The target was the type II restriction endonuclease EcoO109IR domain-containing protein, which comes from bacteria.

Target sequence: MITLETKQIILEKLDHWVKFTLAKNHKSNTQKCGRLKTFKINPLLLPYLTYYLTGNLKPESIAKALIYPRVLSTSITTTFGTGLQKFITDTLVEICGGSGIQGIDIEFIDQTDGKKRYCQVKLGPNTINKDDVKTIKDHFQSAKNISRTNNIGIIHENLVVGIIYGEENEKNANLKKVEQEYEVYIGQDFWYRLTGDPKFYKKMILTISEASKNINMKRTVEKTIKSLALEIDEKKLFAV

Starting binder, a minibinder of 76 residues: SEKDMKLFLKLMNLENALEVYMKENGGKATVKEARELIAKARELKKKTKSKMLKMMFKAFIVKVMMNSYGDPSDFQ

Modelled complex:
Amino acid sequence: MITLETKQIILEKLDHWVKFTLAKNHKSNTQKCGRLKTFKINPLLLPYLTYYLTGNLKPESIAKALIYPRVLSTSITTTFGTGLQKFITDTLVEICGGSGIQGIDIEFIDQTDGKKRYCQVKLGPNTINKDDVKTIKDHFQSAKNISRTNNIGIIHENLVVGIIYGEENEKNANLKKVEQEYEVYIGQDFWYRLTGDPKFYKKMILTISEASKNINMKRTVEKTIKSLALEIDEKKLFAV
Amino acid sequence: SEKDMKLFLKLMNLENALEVYMKENGGKATVKEARELIAKARELKKKTKSKMLKMMFKAFIVKVMMNSYGDPSDFQ
Repeated sequence: MITLETKQIILEKLDHWVKFTLAKNHKSNTQKCGRLKTFKINPLLLPYLTYYLTGNLKPESIAKALIYPRVLSTSITTTFGTGLQKFITDTLVEICGGSGIQGIDIEFIDQTDGKKRYCQVKLGPNTINKDDVKTIKDHFQSAKNISRTNNIGIIHENLVVGIIYGEENEKNANLKKVEQEYEVYIGQDFWYRLTGDPKFYKKMILTISEASKNINMKRTVEKTIKSLALEIDEKKLFAV
Repeated sequence: SEKDMKLFLKLMNLENALEVYMKENGGKATVKEARELIAKARELKKKTKSKMLKMMFKAFIVKVMMNSYGDPSDFQ
């Protein structure tokens, strides 16, 4: 059972992770984009995308067309996604105790029904591909086999997938394939079952939102754009 | 704001979907998949007043065009 103090610790660790770990990683990734060598340039597509994004082909605009998809899309997704999953999983293992069963990330008592759950933790509703469906099912079958051999008492209904963020209507086709056989708890439902607090997911979202106000990336992005634009101009990329 | 954070998470869902499409299709999304993602991104972009989040959706749309089998003309 997760105490009120433990719930508060989760939120405080999340706030700290956003302010210091996420921001540091994103800044480092952004700074790498100040040089042309970072990019594989498609010379037929880039002018079109530069015009689409900015309305001209000035060196600064070309730099934005290269940097924005990397920094404002890929870098944020990679840093936030992989880092958040690891952070939350490690935090939940520390709090709930990890599982000794391969492929099971955490064990917890579901606060809505009192049942023990053996949980594989995934980040979001679209992070599961076709191969992951098989892997998830194989891990659960293995858990049932281990339970029989070691008299652990795992029944099929104890085996669940927990999705850290998302809403029920966002479950993709692959996740729905898993859901045909195993229960899948997403976002608010997952955190409610884990913590007993139906508002805990909202508290997490608010914590991330408030912590994100302390991240100042504007100057780093502007400096990176200027650096790349200088190289583009010096090398006459798409000039004449 | 809580609304903008929820929209950011929906953007992450679109980003993850693109990665899945790319992995399953040999490195790029199909034209149909790219159109789906772009349409969804445009709809979500309309729901925010945040200049930063609007630019993030626009950056995602550019990324989808870069990582699809279609030509940019396929994505009007």

Everything reported here, structures and outcomes alike, was computed rather than measured: the verdicts on binding are predictions drawn from a model's own scoring of the interface.

The first mutant carried two mutations in the binder's first helix, Lys6 to Arg and Glu15 to Asn. Together they brought a predicted gain, and both entered the baseline. Arg6 kept the packing of Lys6 against target Ile205. Glu15 had hydrogen-bonded to target Ser73 and packed on Ser73 and Thr77, whereas Asn15 kept only the packing on Thr77. Nearby, the unchanged binder residue Asn13 gained packing and a hydrogen bond to target Asn126. The contacts at the two mutated positions did not themselves explain the gain, and the pair was not separated.

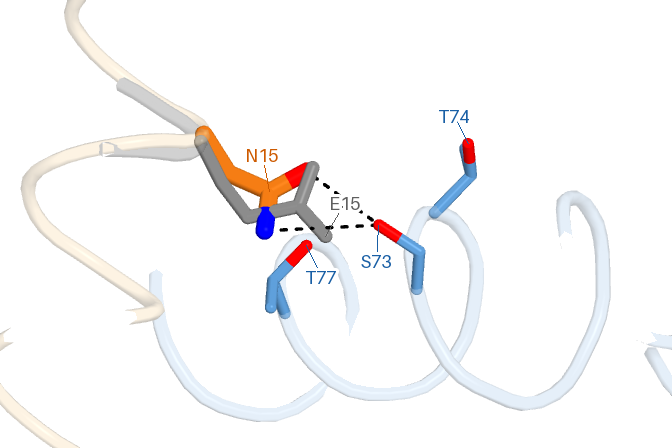
This close-up shows Glu15 to Asn, with the old side chain in gray, the new one in orange and target residues Ser73, Thr74 and Thr77 in blue. These views use one predicted model apiece and draw its polar contacts as dashes; only those that persist from model to model count as bonds in the text.

Next, Ala59 to Phe and Met66 to Val were made in the binder's third helix. The prediction stayed level, so neither was kept. Ala59 had packed on target Tyr68 and Leu72, and the larger Phe59 reached Leu53 and Pro69 as well. Val66, however, gave up the packing of Met66 on target Leu49 and Pro69 and touched Leu45 instead, while binder residues Ile61 and Met65 each lost a contact. Perhaps what the aromatic ring added was offset by what the shorter side chain gave up.

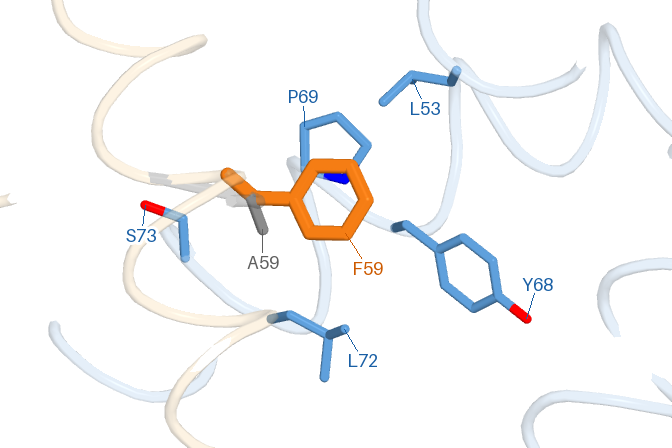
This close-up shows Ala59 to Phe beside target residues Leu53, Tyr68, Pro69, Leu72 and Ser73.

A single mutation followed in the loop after the third helix, Pro72 to Tyr. No predicted change resulted, and Pro72 stayed in the baseline. Both side chains packed on target Leu45 and Tyr48. With the same two partners served either way, the extra size of tyrosine seemingly had little to add.

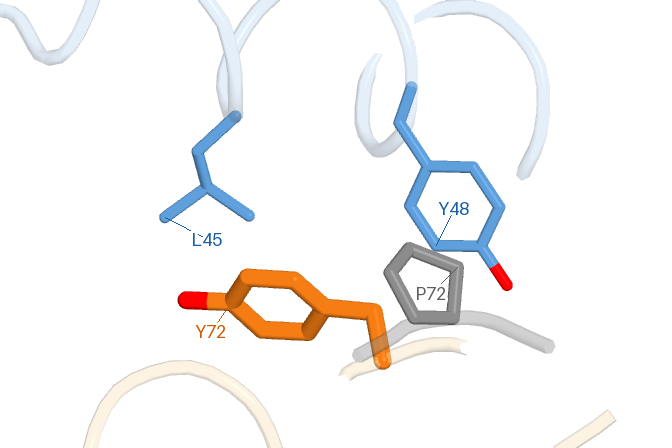
This close-up shows Pro72 to Tyr beside target residues Leu45 and Tyr48.

Another mutant combined Lys63 to Ala and Met66 to Gln, in the third helix, with Phe75 to Trp near the end of the chain. The model predicted a gain, and all three mutations joined the baseline. Lys63 had packed on target Ser73, while Ala63 made only glancing contact with Pro69 and Thr74. Gln66 kept Met66's packing on Leu49 and Pro69. Phe75 had held no steady contact with the target, but Trp75 packed on Leu45. Elsewhere, binder Glu19 gained a hydrogen bond to target Thr78 and Asn13 lost one to Glu170. The new aromatic contact with a greasy leucine may have helped, though no variant isolated it.

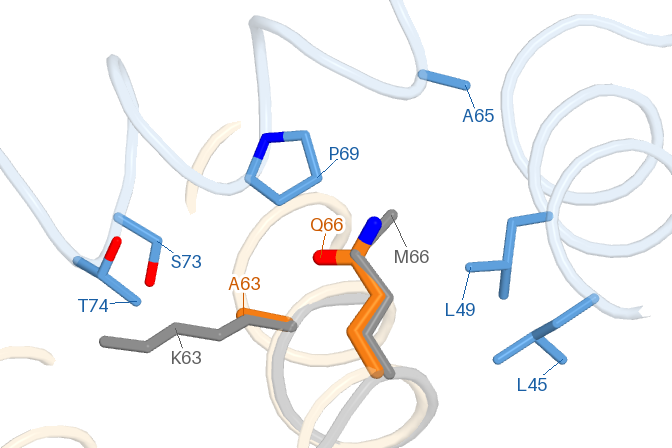
This close-up shows Met66 to Gln and Lys63 to Ala beside target residues Leu45, Leu49, Ala65, Pro69, Ser73 and Thr74.

Position 59 was then revisited with Ala59 to His, alongside Gln76 to Asn at the binder's last residue. The predicted binding held steady, and the baseline was left as it was. His59 packed on target Leu53, Tyr68, Pro69 and Leu72, where Ala59 had reached only Tyr68. Asn76 merely brushed Tyr48. At the other end of the interface, binder Asn13 lost its packing and side-chain hydrogen bonds to target Asn126 and gained a hydrogen bond to Tyr165. That exchange may have cancelled the benefit of the broader histidine contact.

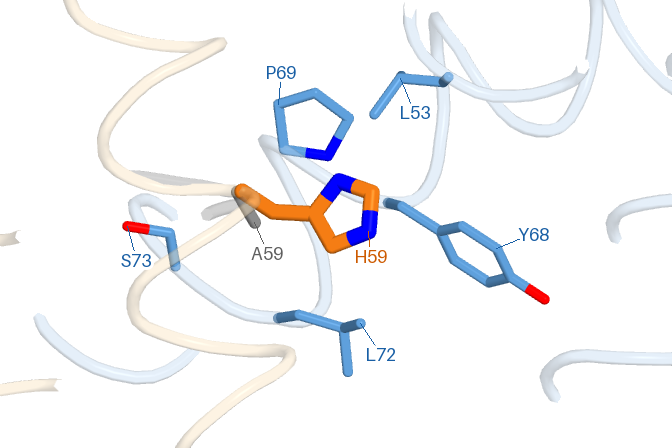
This close-up shows Ala59 to His beside target residues Leu53, Tyr68, Pro69, Leu72 and Ser73.

The same Ala59 to His returned with a different partner, Asn16 to Asp in the first helix. This pairing gave a predicted gain, and both mutations were carried forward. His59 made the same four contacts as before. Asp16 matched Asn16 contact for contact, packing on target Asn126 and Thr127 and hydrogen-bonding to Tyr165. Binder Asn13 also gained packing and a backbone hydrogen bond to Tyr165. Because histidine had brought no change in its earlier pairing, the aspartate may have contributed, but it was never tested alone.

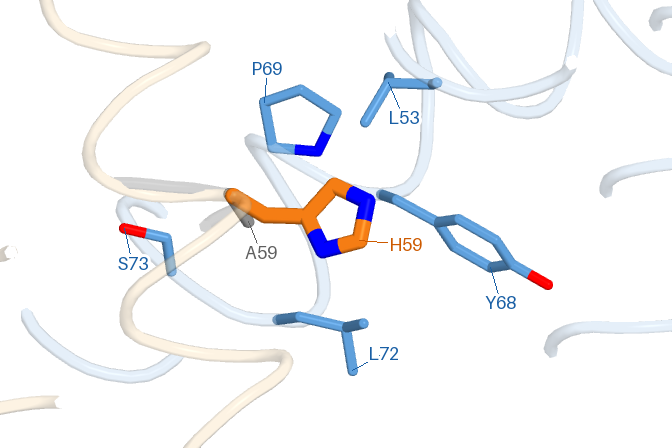
This close-up shows Ala59 to His, from the mutant that also carried Asn16 to Asp, beside target residues Leu53, Tyr68, Pro69, Leu72 and Ser73.

Three mutations were combined in the following mutant: Glu2 to Leu at the start of the first helix, and Met52 to Val and Met56 to Tyr in the third. It was a predicted loss, and none was adopted. Glu2 had packed on target Lys202 and Leu206 and formed a salt bridge with Lys202. Leu2 packed on both and on Ile205 too, but could not form the salt bridge. Met52 had barely met Leu72, and Val52 met nothing steadily, while Tyr56 kept the packing of Met56 on Leu72. Losing a charge opposite a lysine is a plausible cause, although the other two mutations cannot be excluded.

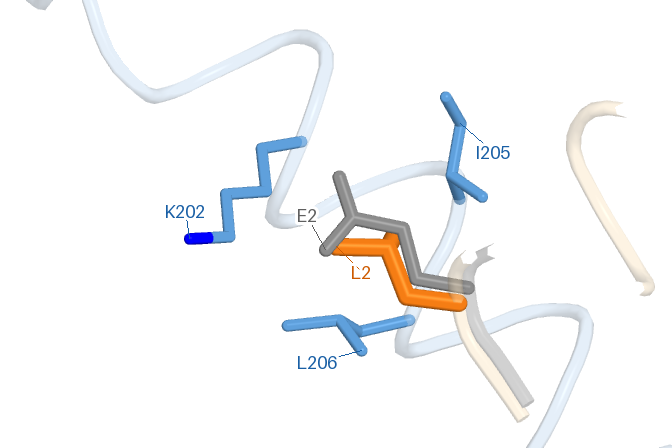
This close-up shows Glu2 to Leu beside target residues Lys202, Ile205 and Leu206.

Asp71 to Ile, in the loop after the third helix, was tested by itself. A predicted gain came from this one mutation, and Ile71 became part of the baseline. Asp71 had made no steady contact with the target, whereas Ile71 packed on Leu45. Binder Trp75 also came to pack on target Tyr48 and Tyr52, although Lys58 and Val62 lost some contacts. The likely reason is that a greasy side chain suits a leucine better than a charged one does.

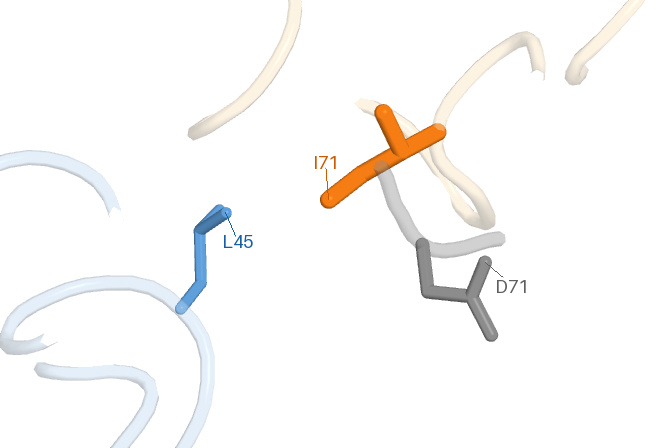
This close-up shows Asp71 to Ile beside target residue Leu45.

The next mutant joined Val20 to Tyr, in the first helix, with His59 to Pro, in the third. The model returned a large predicted loss, and the baseline kept Val20 and His59. Tyr20 held the packing of Val20 on target Asn129 and even added a hydrogen bond to Asn174. Pro59 still packed on Tyr68 and Leu72 but gave up Pro69, and contacts from Phe8, Leu11 and Asn13 in the binder's first helix were lost. Proline tends to disrupt helices, which may account for damage beyond its own position.

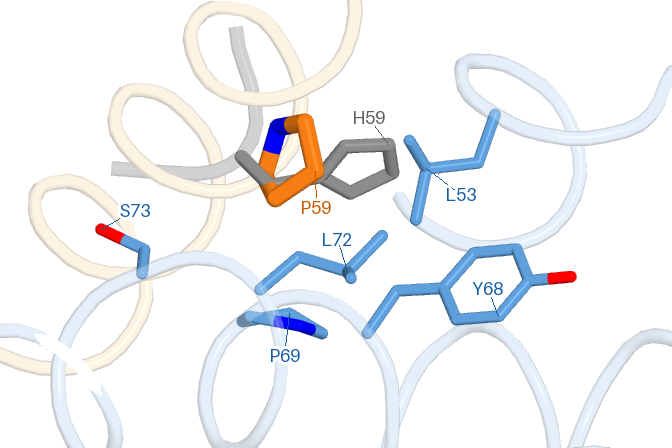
This close-up shows His59 to Pro beside target residues Leu53, Tyr68, Pro69, Leu72 and Ser73.

Three mutations in the first helix came together next: Glu2 to Arg, Asn13 to Asp and Ala17 to Leu. They led to a large predicted loss, and all were set aside. Arg2 lost the salt bridge with target Lys202 and packed only on Leu206. Asp13 still packed on Pro125 and Asn126 and hydrogen-bonded to Asn126, but lost its contacts with Tyr165 and its hydrogen bond to Glu170. Leu17 packed on Asn126 just as Ala17 had. Two of the changes placed like charges near each other, arginine by Lys202 and aspartate by Glu170, which probably hurt, though the shares cannot be divided.

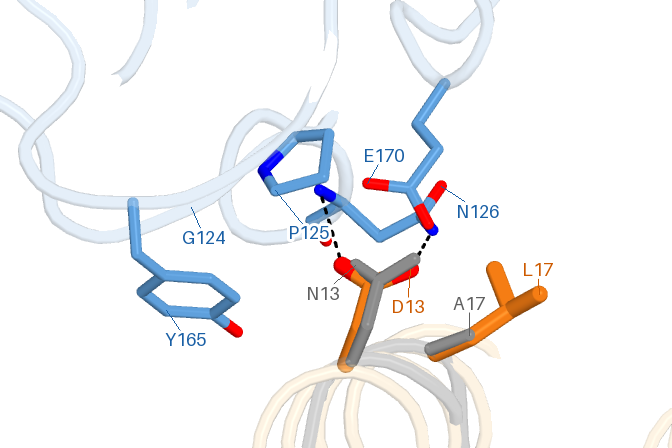
This close-up shows Asn13 to Asp and Ala17 to Leu beside target residues Gly124, Pro125, Asn126, Tyr165 and Glu170.

Asn15 to Gln, again in the first helix, was made alone. Its cost was a predicted loss, and Asn15 remained. Asn15 packed on target Thr74 and Thr77 and hydrogen-bonded to Thr77 and Thr78. Gln15 kept the packing but neither hydrogen bond, and binder Asn13 lost its own to Glu170. The two side chains carry the same amide group, so the extra length of glutamine was probably what fitted poorly.

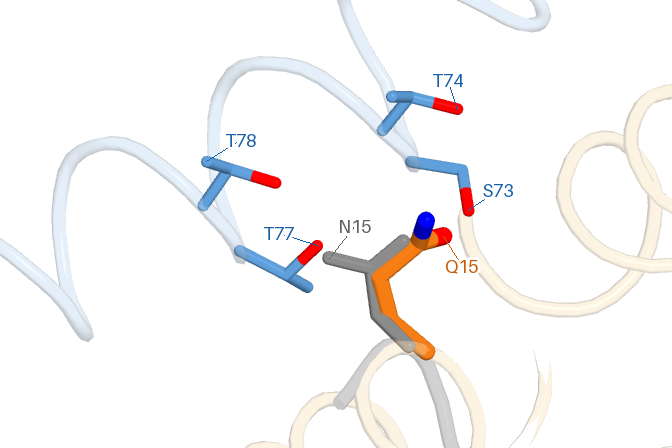
This close-up shows Asn15 to Gln beside target residues Ser73, Thr74, Thr77 and Thr78.

A mutant with Leu9 to Trp in the first helix and Phe60 to Tyr in the third came next. Binding was predicted to suffer a loss, and neither mutation was taken up. Trp9 kept the packing of Leu9 on target Tyr165 and Ile205 and extended it to Leu84 and Ile208. Position 60 only grazed Ser73 before and after. Binder Asn13, however, lost its packing on Pro125 and Tyr165 and its backbone hydrogen bond to Tyr165. The bulk of tryptophan may have disturbed these neighboring contacts.

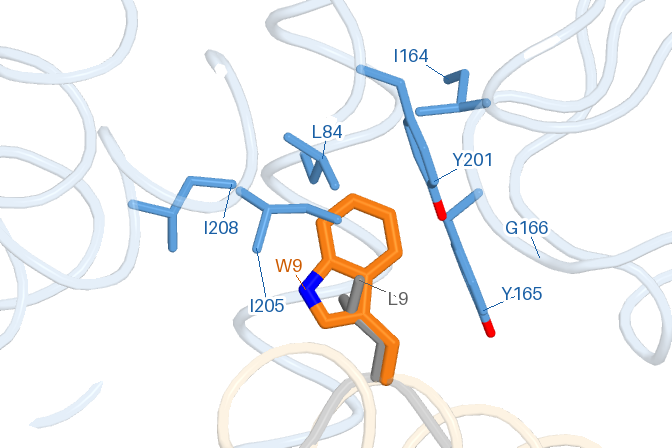
This close-up shows Leu9 to Trp beside target residues Leu84, Ile164, Tyr165, Gly166, Tyr201, Ile205 and Ile208.

Glu19 to Gln in the first helix was then paired with Arg42 to Lys in the second. The result was a predicted gain, and the baseline took in both. Glu19 had hydrogen-bonded to target Thr78, which Gln19 barely met, and position 42 had no steady contact with either side chain. Binder Arg6 gained a salt bridge with target Glu167, while Asn13 lost its hydrogen bond to Glu170 and His59 its packing on Pro69. The contacts at the mutated positions did not explain the improvement.

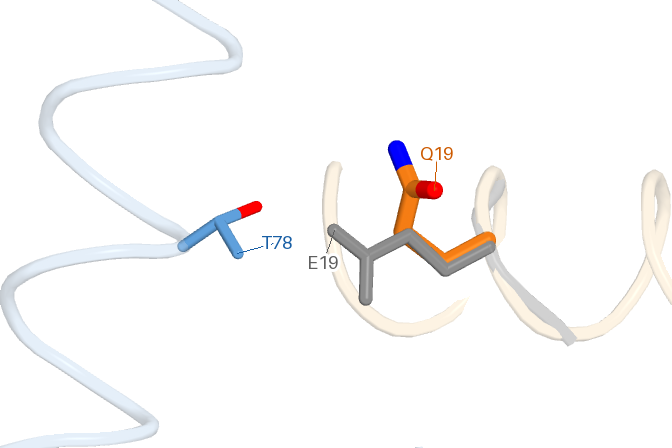
This close-up shows Glu19 to Gln beside target residue Thr78.

Phe60 to Tyr reappeared, now with Gln76 to Ile at the end of the chain. Once more a loss was predicted, and the baseline did not change. Phe60 had packed on target Ser73, which Tyr60 scarcely contacted. Ile76 packed on Tyr52, where Gln76 had only skimmed Tyr48 and Tyr52. The added contact evidently did not compensate, and the contacts leave open which mutation did the harm.

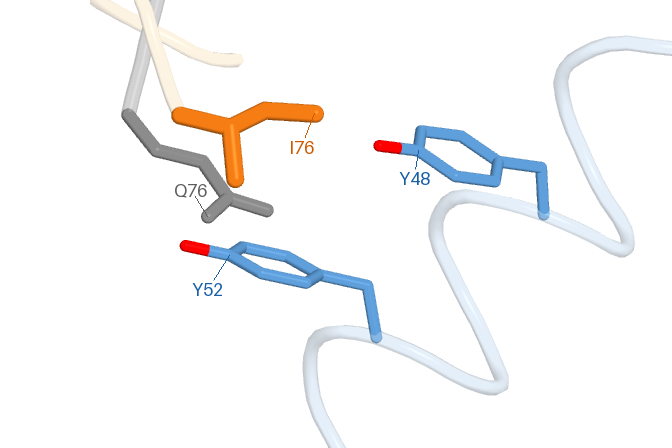
This close-up shows Gln76 to Ile beside target residues Tyr48 and Tyr52.

Leu18 to Ser, in the first helix, was another single mutation. The prediction was a loss, and Leu18 was retained. Leu18 had done no more than graze target Thr74, and Ser18 had no steady contact at all. Binder residues Asn15 and Phe60 each lost a packing contact, with Thr74 and Ser73. So little direct contact hardly explains the loss; the greasy leucine may matter more to the binder's own packing.

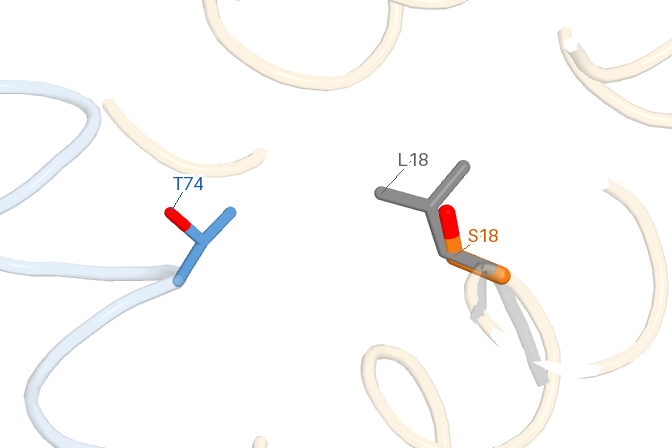
This close-up shows Leu18 to Ser beside target residue Thr74.

Two positions changed earlier were altered again, with Asp16 to Gln and His59 to Ser in one mutant. This too was a predicted loss, and both baseline residues stayed. Gln16 packed on target Asn126 but lost Thr127 and the hydrogen bond to Tyr165. Ser59 packed only on Tyr68, whereas His59 had also covered Leu53 and Leu72. Both replacements gave up contacts, the serine probably because it is small, and their separate costs are unknown.

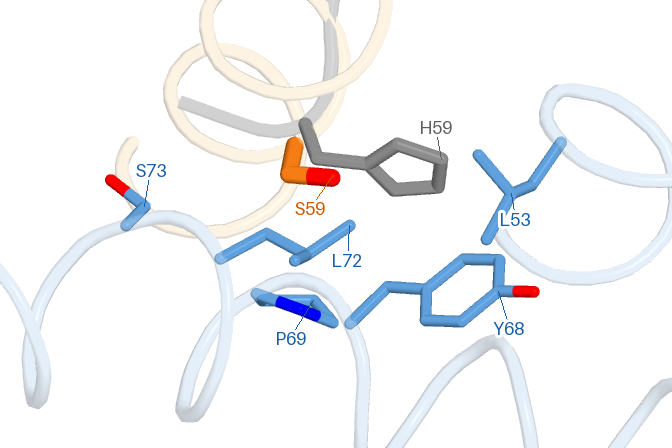
This close-up shows His59 to Ser beside target residues Leu53, Tyr68, Pro69, Leu72 and Ser73.

Neighboring residues in the third helix changed together in the mutant with Met65 to Arg and Gln66 to Met. A large loss was predicted, and the pair was rejected. Met65 had packed on target Leu49, while Arg65 only brushed Leu45. Met66 packed on Leu49 and Pro69 but lacked the hydrogen bond that the side chain of Gln66 had made to the backbone of Ala65. A charged arginine among leucines is the likelier culprit, although the two mutations were not separated.

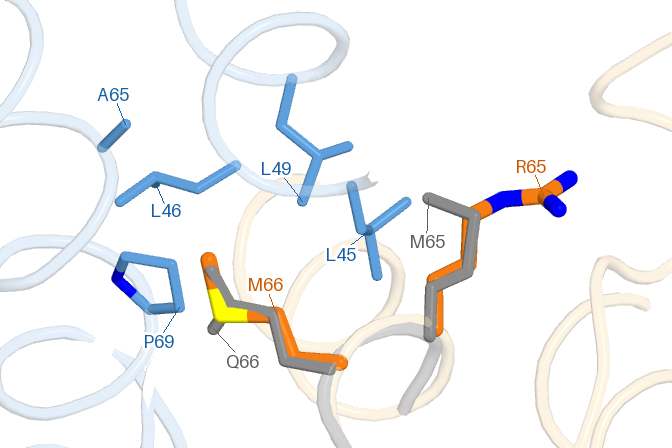
This close-up shows Gln66 to Met and Met65 to Arg beside target residues Leu45, Leu46, Leu49, Ala65 and Pro69.

Another triple mutant combined Glu2 to Gly and Arg6 to Tyr in the first helix with Val62 to Leu in the third. Predicted binding was essentially unchanged, and the baseline stood. Gly2 lost the salt bridge with target Lys202 and kept only faint contacts. Tyr6 still packed on Ile205 but lost the salt bridge with Glu167. Leu62 packed on Leu53 alone, where Val62 had also met Leu49 and Pro69. New packing by binder His59, Met65 and Gln66 may have made up for these losses.

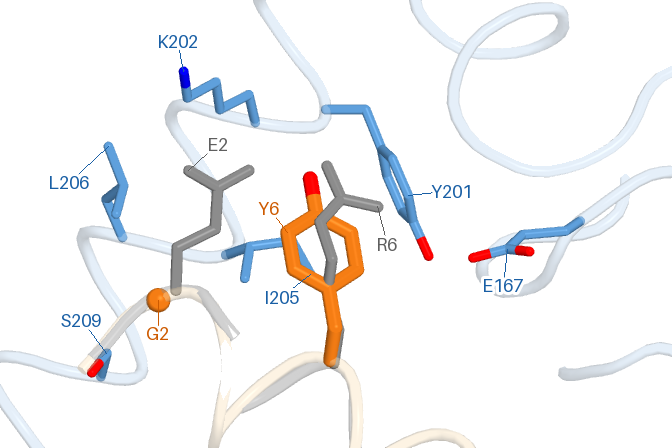
This close-up shows Arg6 to Tyr and Glu2 to Gly beside target residues Glu167, Tyr201, Lys202, Ile205, Leu206 and Ser209.

The best design overall was therefore the baseline established by Glu19 to Gln and Arg42 to Lys, a large predicted gain over the start.

Final design: SEKDMRLFLKLMNLNDALQVYMKENGGKATVKEARELIAKAKELKKKTKSKMLKMMFKHFIVAVMQNSYGIPSDWQ

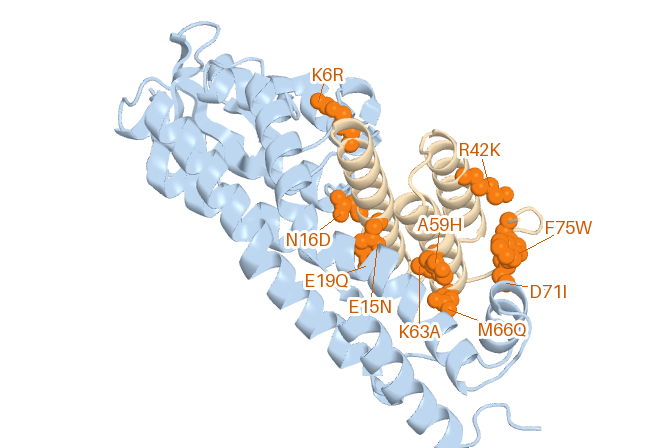
The whole final complex is shown with the target in pale blue, the binder in pale orange and the side chains that differ from the start as orange spheres.

The predictions favored a binder that met this target with two helices and a greasy tail. On the first helix, Phe8, Leu9 and Met12 supplied hydrophobic packing around target Ile76, Phe80, Tyr165 and Ile205, and tryptophan at position 9 appeared only in a loss. Beside them, compact polar side chains were favored. Asn15 was preferred to Gln15 in a direct test, while the support for Asn13 and Asp16 came from combined mutations. Leu18 was worth keeping despite its slight contact with the target.

On the third helix, position 59 accepted alanine, phenylalanine or histidine, but serine and proline appeared only in losses. Met65 faced target Leu49 and called for a greasy side chain. Phe60 was the safer choice, since both mutants with Tyr60 lost, each with a partner mutation. In the tail, Ile71 had the clearest support, having been tested alone, and Trp75 arrived in a winning combination.

The salt bridges of Glu2 with Lys202 and Arg6 with Glu167 looked sensible but not essential, because a mutant lacking both held level. What the predictions advised against was proline within the third helix, a positive charge beside Lys202 or among the leucines, and longer or bulkier side chains where the fit was already close.